# Editing a nanobody against a WGR domain-containing protein from Methylococcaceae

Target sequence: MLTPVAYLEARDPARNIHRAYSIAYGQDLFGNWIVETTYGRIGAKGRTIVTIVGNEDEALKYVQKSLKRRQTAPKRIGVGYENRQS

Starting nanobody, numbered sequentially like the target: QVQLVESGGGLVQPGGSLRLSCAASGFIPHIQNMGWYRQAPGKQRELVARFFPGGKTEYADSVKGRFTISGDNAKNTVYLQMNSLKPEDTAVYYCNAVRYSLGFKPRKYDYWGQGTQVTVSS

Predicted structure:
Amino acid sequence: MLTPVAYLEARDPARNIHRAYSIAYGQDLFGNWIVETTYGRIGAKGRTIVTIVGNEDEALKYVQKSLKRRQTAPKRIGVGYENRQS
Amino acid sequence: QVQLVESGGGLVQPGGSLRLSCAASGFIPHIQNMGWYRQAPGKQRELVARFFPGGKTEYADSVKGRFTISGDNAKNTVYLQMNSLKPEDTAVYYCNAVRYSLGFKPRKYDYWGQGTQVTVSS
């Protein structure tokens, strides 16, 4: 079972920016550690990427790096990601 | 892509035993559970047993106490040990794997093997 970590959105209607991002991690049936990331336009299906990592610590490190990248969005695209998980 | 390969079927006398194997290969790392279904001629496919993370199992009432599902994580393989076989166990046995993706919306994906014949006859 995958554990959801975050669901984020970045919106700037004037520049047609409507981006969504989600990330989860956990173990599969055979005990492999994975990170599942999904990104795309708000309201669309998005693109899902599954990454295999070596252990739980590596999964959490991958998650932290991915969320930190979203924190640099104001410098890269002029709008920040905001948490929408409820 | 997930590919499932069943093996271990065959012809056996009533009261006998067989062990089925289902090896998962390809894009594996997000399979959440695996199981066995069976289909006899003219009948609907029915659940036999299912294997979950942490070793949790489910069984059809008709096989409880006779069949055991188990896993080998190192080989990405799930087994069905079938004991005390009866003629009514005769069927094609299909391996199933379930992937559950959270994405933006949860989605369920099913994968099926080609099937292996089990025949129990006097």

All structures, and all gains, losses and neutral effects described here, were computed rather than measured.

## Step 1: Val27, Arg100, Tyr101 and Thr104

With valine in place of Phe27, arginine in place of Tyr100, tyrosine in place of Ser101 and threonine in place of Phe104, the binder was predicted to fall far behind the starting parent sequence. No reliable complex emerged. In the parent, CDR3 residue Phe104 had lain against target Tyr7, Ala20 to Ser22, Thr38 to Gly40, Lys45 and Gly46, a surface that threonine was probably too small to cover. The edits also removed Phe27, which touched target Val50, and Ser101, which hydrogen-bonded to target Glu36, so no single cause could be assigned.

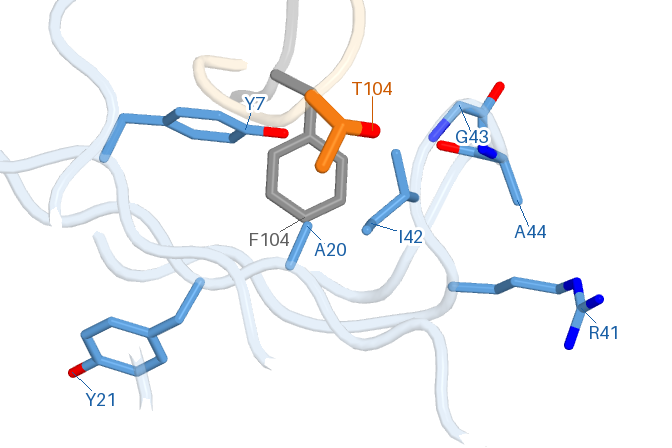
Threonine in place of Phe104 near target Tyr7, Ala20 and Tyr21, with the old side chain gray, the new one orange and target residues blue. Dashes in these pictures mark polar contacts in a single prediction; the text counts only contacts that most of the models share.

## Step 2: Arg101 and Arg105

Once arginine was introduced in place of both Ser101 and Lys105 in CDR3, the nanobody became a tighter binder in the prediction. Binder position 101 exchanged its hydrogen bond to target Glu36 for packing against target Thr48, while position 105 made no lasting contact with either side chain. Arginine's reach and positive charge may have suited the area around the acidic Glu36, although neither edit was tested alone. Both were carried forward in the parent sequence.

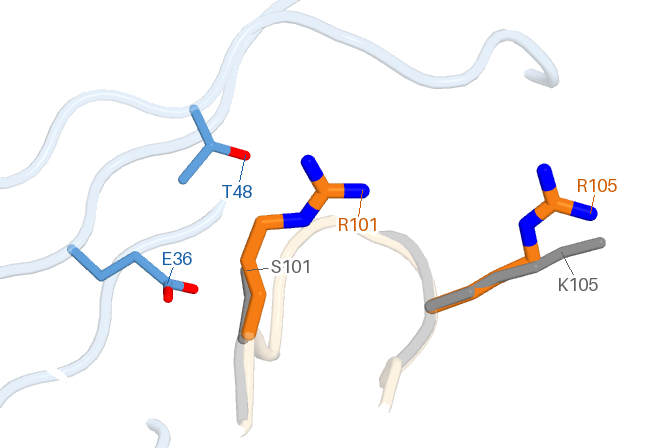
Arginine in place of Ser101 and Lys105, with target Glu36 and Thr48.

## Step 3: Ser32 and Val53

The variant with serine in place of Gln32 and valine in place of Pro53 showed essentially unchanged predicted binding. In CDR1, Ser32 lost glutamine's hydrogen bond to the backbone of target Met1 and only grazed target Leu29. In CDR2, Val53 kept proline's contact with target Leu29 and added target Asp28. These differences were either minor or offsetting, and neither edit was kept.

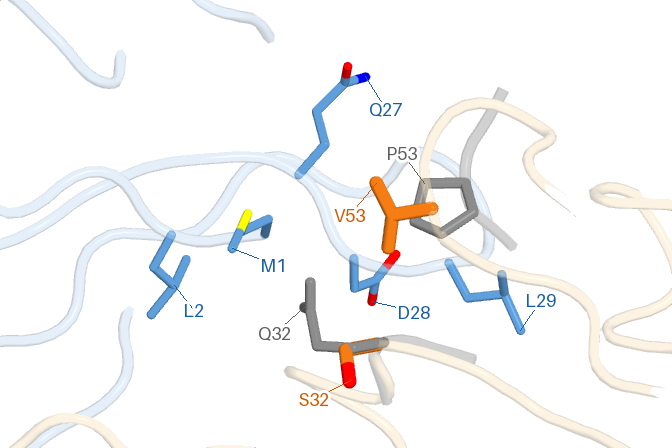
Valine in place of Pro53 and serine in place of Gln32, with target Met1, Asp28 and Leu29.

## Step 4: Leu32 and His104

Leucine in place of Gln32, with histidine in place of Phe104, gave much poorer predicted binding, and the binder could not be placed with confidence. Since the Gln32 hydrogen bond had appeared dispensable in step 3, His104 was the likelier cause. Its smaller, more polar ring may have been a poor substitute for phenylalanine against target Tyr7 and Ala20.

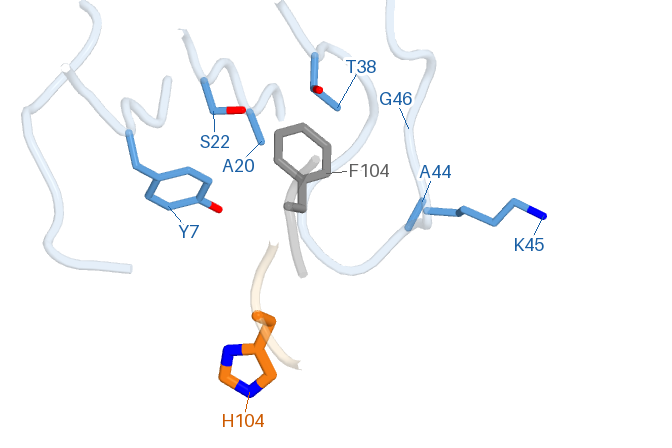
Histidine in place of Phe104, overlaid on the parent's pose beside target Tyr7, Ala20 and Thr38.

## Step 5: Trp101 and Asp103

Swapped into the parent sequence, tryptophan in place of Arg101 and aspartate in place of Gly103 severely impaired modelled binding and left the pose unresolved. The backbone of binder Gly103 had hydrogen-bonded to target Ser22 and Glu36. Aspartate could have crowded this close approach and brought a negative charge next to Glu36, although the bulky Trp101 may also have contributed.

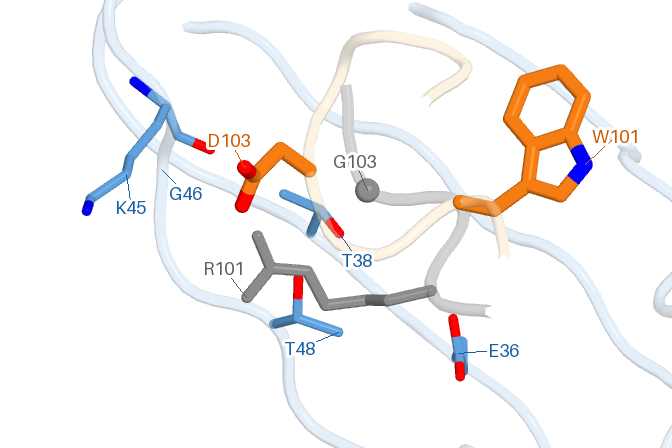
Aspartate in place of Gly103 and tryptophan in place of Arg101, with target Glu36, Thr38 and Thr48.

## Step 6: Met27, Arg28, Asp103 and Lys107

For methionine in place of Phe27, arginine in place of Ile28, aspartate in place of Gly103 and lysine in place of Arg107, the computed effect on binding was strongly unfavorable. No dependable pose was obtained. Asp103 recurred here with Arg101 intact, adding to the suspicion against it. However, the CDR1 edits also altered hydrophobic residues that had rested on target Val50 and Phe30, and binder position 107, previously near target Lys45, remained positively charged.

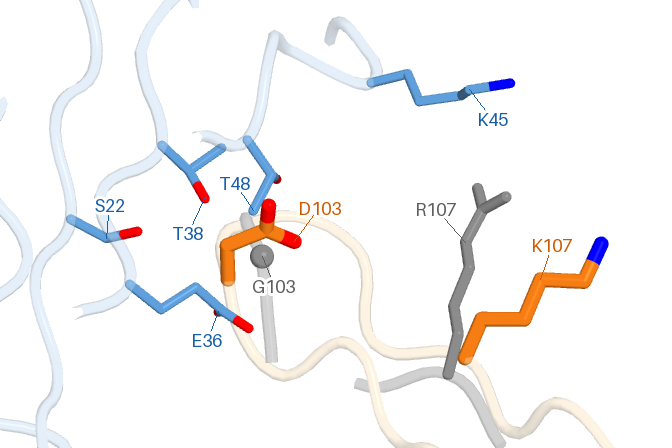
Aspartate in place of Gly103 and lysine in place of Arg107, overlaid on the parent's pose with target Ser22, Glu36 and Lys45.

## Step 7: Tyr30, Leu52, Ser101 and Met104

As long as it carried tyrosine in place of His30, leucine in place of Phe52, serine in place of Arg101 and methionine in place of Phe104, the binder was expected to underperform the parent sequence by a wide margin. Its position on the target was uncertain. Ser101 had supported a pose in the starting design, making the other edits likelier causes. Met104 lacked phenylalanine's flat ring, and Tyr30 needed more room where histidine had met target Ile34, Glu36 and Val50.

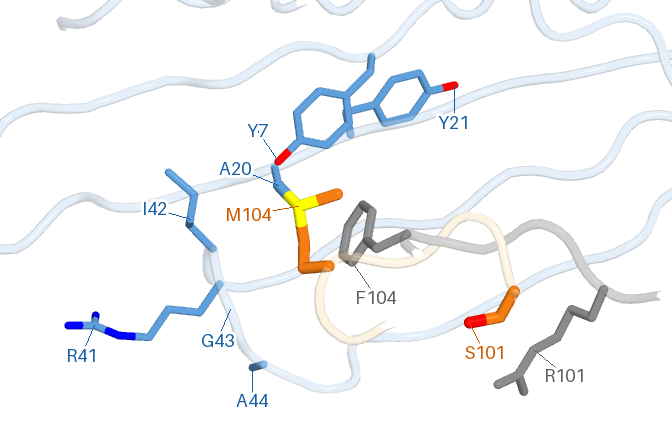
Methionine in place of Phe104 and serine in place of Arg101, with target Tyr7, Ala20 and Tyr21.

## Step 8: Tyr51 and Leu104

Once tyrosine was introduced in place of Phe51 and leucine in place of Phe104, the nanobody became a weaker binder in the model. CDR2 residue Tyr51 still lay against target Leu29. Leu104 retained target Tyr7, Ala20, Tyr21 and Thr38 but no longer reached Ser22, Tyr39, Lys45 or Gly46. This suggested that a hydrophobic side chain alone was insufficient and that the ring's breadth mattered, though Tyr51 could have shared in the loss.

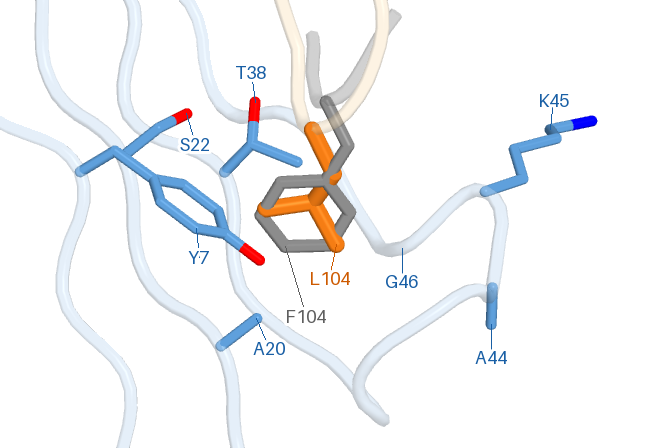
Leucine in place of Phe104, with target Tyr7, Ala20, Ser22, Thr38 and Lys45.

## Step 9: Leu53 and Tyr107

The variant with leucine in place of Pro53 and tyrosine in place of Arg107 showed about the same computed binding as the parent sequence. Leu53 maintained contact with target Leu29 and also reached target Gln27. Tyr107 removed a positive charge near target Lys45 but formed no persistent contact. As in step 3, binder position 53 appeared to accept an aliphatic replacement without clear benefit, and the edits were not retained.

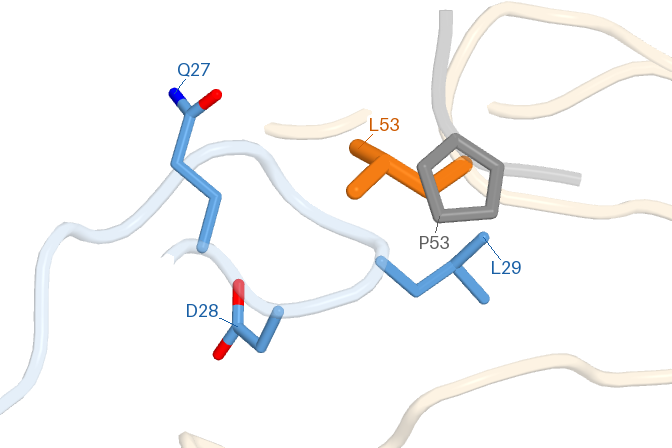
Leucine in place of Pro53, with target Gln27, Asp28 and Leu29.

## Step 10: Tyr51 and Leu52

Tyrosine in place of Phe51, with leucine in place of Phe52, gave far poorer predicted binding and no credible complex. Tyr51 had been compatible with a pose in step 8, which pointed to Leu52 or the combination. Binder Phe52 had only brushed target Leu29, so contacts did not explain the size of the loss. The ring may instead have supported the shape of CDR2.

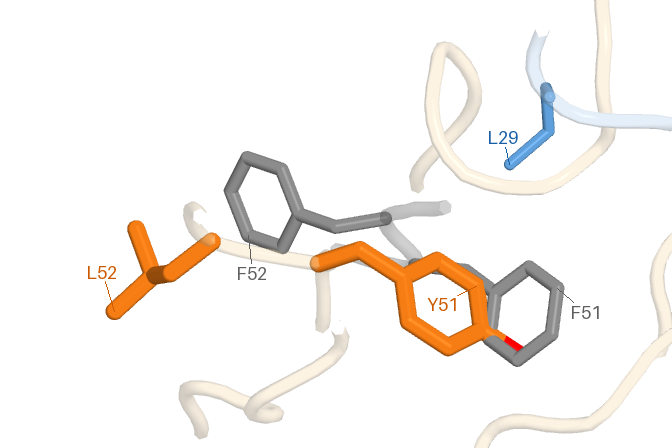
Tyrosine in place of Phe51 and leucine in place of Phe52, overlaid on the parent's pose beside target Leu29.

## Step 11: Glu101 and Trp104

Placed in the parent sequence, glutamate in place of Arg101 and tryptophan in place of Phe104 impaired predicted binding. Glu101 kept the contact with target Thr48 and added a hydrogen bond to it. Trp104 preserved most of phenylalanine's contacts, reached target Gly40 and hydrogen-bonded to the backbone of target Ala44, while binder Arg105 bonded to the backbone of target Gly43.

However, both the packing of binder position 104 and the backbone hydrogen bond of binder Gly103 with target Ser22 were lost. The larger ring may have displaced the loop, or Glu101 may have been repelled by target Glu36.

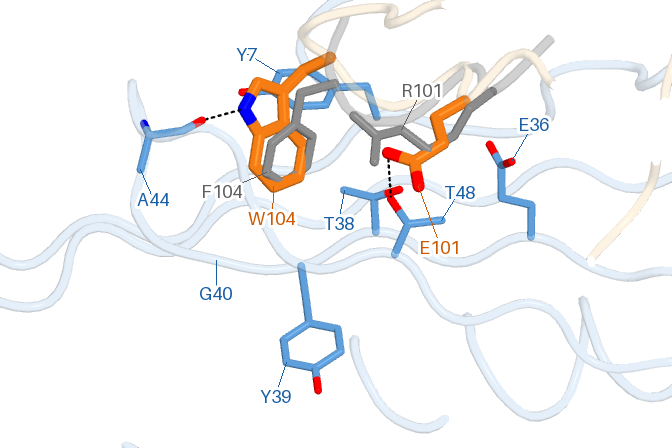
Tryptophan in place of Phe104 and glutamate in place of Arg101, with target Tyr7, Glu36, Ala44 and Thr48.

## Step 12: Leu52, Gly100, Glu103 and Asn104

The modelled effect of leucine in place of Phe52, glycine in place of Tyr100, glutamate in place of Gly103 and asparagine in place of Phe104 was highly unfavorable for binding. No trustworthy arrangement was found. The edits removed the binder's Tyr100 ring from target Met1, put an acid where Gly103 had bonded to target Glu36, and replaced the Phe104 ring with a small polar group. Any of these, or Leu52, could have been responsible.

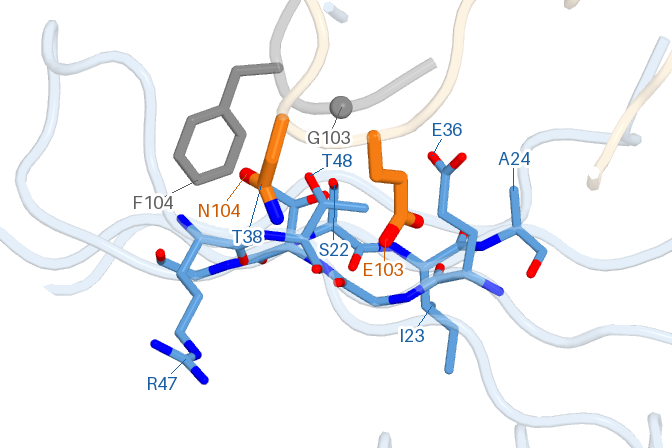
Asparagine in place of Phe104 and glutamate in place of Gly103, overlaid on the parent's pose with target Ser22, Glu36 and Thr38.

## Step 13: Phe33, Tyr53, Met102 and Asn103

With phenylalanine in place of Asn33, tyrosine in place of Pro53, methionine in place of Leu102 and asparagine in place of Gly103, the binder was predicted to trail the parent sequence badly. Its placement was unreliable. Asn103 was uncharged, so lack of room at this binder position could account for its result as well as those of aspartate and glutamate. Alternatively, the two new rings may have crowded target Leu29.

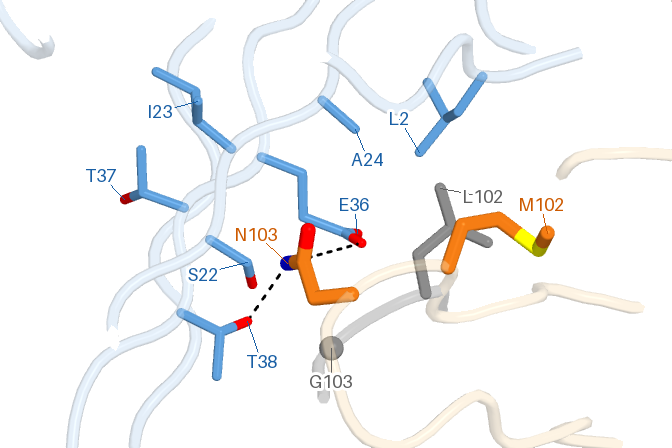
Asparagine in place of Gly103 and methionine in place of Leu102, with target Leu2, Ser22 and Glu36.

## Step 14: Arg27, His100, Pro101 and Asp102

Once arginine was introduced in place of Phe27, histidine in place of Tyr100, proline in place of Arg101 and aspartate in place of Leu102, predicted binding became much weaker. The model settled on no convincing pose. Binder Leu102 had contacted target Leu2 and hydrogen-bonded through its backbone to target Glu36, a hydrophobic and acidic setting that probably disfavored aspartate. Pro101 could also have distorted CDR3, and Arg27 put a charge where phenylalanine had met target Val50.

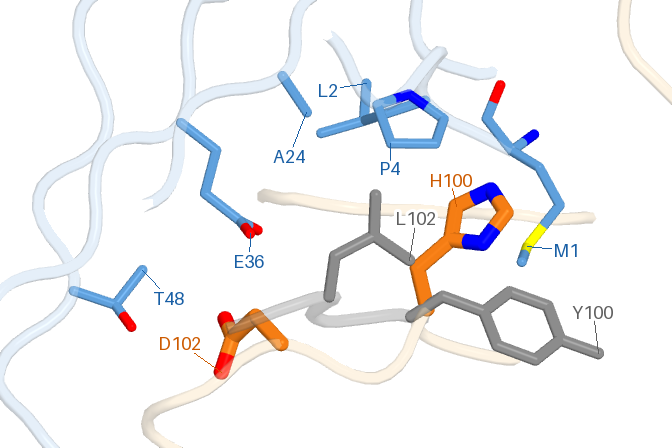
Aspartate in place of Leu102 and histidine in place of Tyr100, overlaid on the parent's pose with target Met1, Leu2 and Glu36.

## Step 15: Val53 and Tyr104

The variant with valine in place of Pro53 and tyrosine in place of Phe104 showed greatly reduced predicted binding, without a well-defined complex. Val53 had been tolerated in step 3, so Tyr104 was the probable cause. Its added hydroxyl may have lacked room or a hydrogen-bond partner in the target site, even though the larger tryptophan had found a pose there.

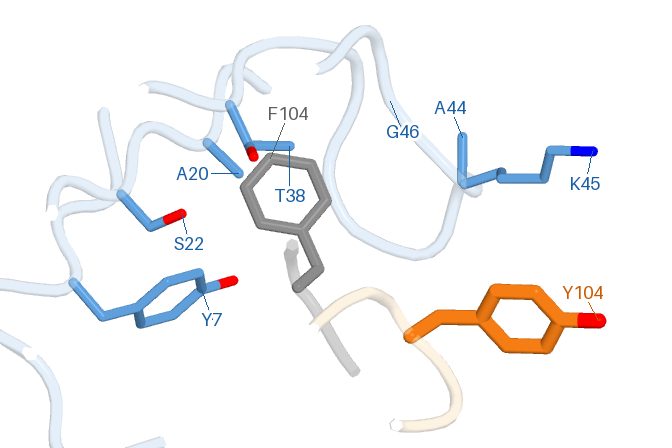
Tyrosine in place of Phe104, overlaid on the parent's pose with target Tyr7, Ala20, Ser22 and Thr38.

## Step 16: Ala29, Gly30, Ser32 and Ile99

Alanine in place of Pro29, glycine in place of His30, serine in place of Gln32 and isoleucine in place of Arg99 together gave better predicted binding. Ala29 kept the contact with target Ile52. Gly30 gave up histidine's packing against target Ile34, Glu36 and Val50 but formed a backbone hydrogen bond to target Asp28. Ser32 again lost the bond to target Met1, and binder position 99 had no stable contact before or after.

Elsewhere, binder Arg101 gained contact with target Glu36, and binder Arg107 no longer sat near target Lys45. A smaller, more flexible CDR1 may have let the binder settle differently, but no edit was isolated. All four were kept.

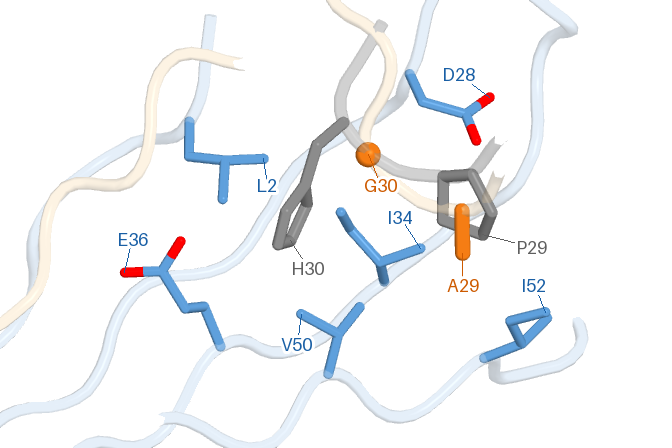
Glycine in place of His30 and alanine in place of Pro29, with target Asp28, Ile34, Val50 and Ile52.

## Final design and target preferences

The best design combined the edits of steps 2 and 16 and was predicted to bind better than the starting nanobody, with moderate confidence in its interface.

Final sequence: QVQLVESGGGLVQPGGSLRLSCAASGFIAGISNMGWYRQAPGKQRELVARFFPGGKTEYADSVKGRFTISGDNAKNTVYLQMNSLKPEDTAVYYCNAVIYRLGFRPRKYDYWGQGTQVTVSS

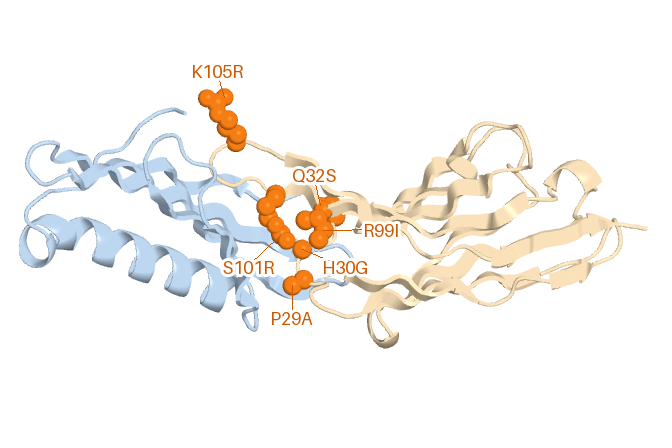
The final complex, with the target pale blue, the binder pale orange and side chains that differ from the start as orange spheres.

The predictions favored two contact regions. In the first, CDR3 lay against the target's strands. Binder position 104 did best as phenylalanine, spanning the site around target Tyr7, Ala20 and Thr38. Position 103 did best as glycine, its backbone bonded to target Ser22 and Glu36. Binder Leu102 supplied hydrophobic contact with target Leu2 and Pro4 and another backbone bond to Glu36, while the long, basic Arg101 lay against target Glu36 and Thr48.

In the second, the target's Leu29 and Phe30 loop was surrounded by the binder's nonpolar Ala24, Ile28, Ile31, Met34, Phe51 and Pro53, together with framework Asn73 and Asn76. Binder Gly30, Ile31 and Asn73 added hydrogen bonds to this stretch of the target. Small residues at binder positions 29, 30 and 32 were favored as a group alongside Ile99, and position 53 tolerated valine or leucine.

The predictions argued against replacing binder Phe104, adding a side chain at position 103, introducing acids at positions 101 to 103, or exchanging Phe52 for leucine. Each of these was tested only alongside other edits, so the individual preferences remained inferences.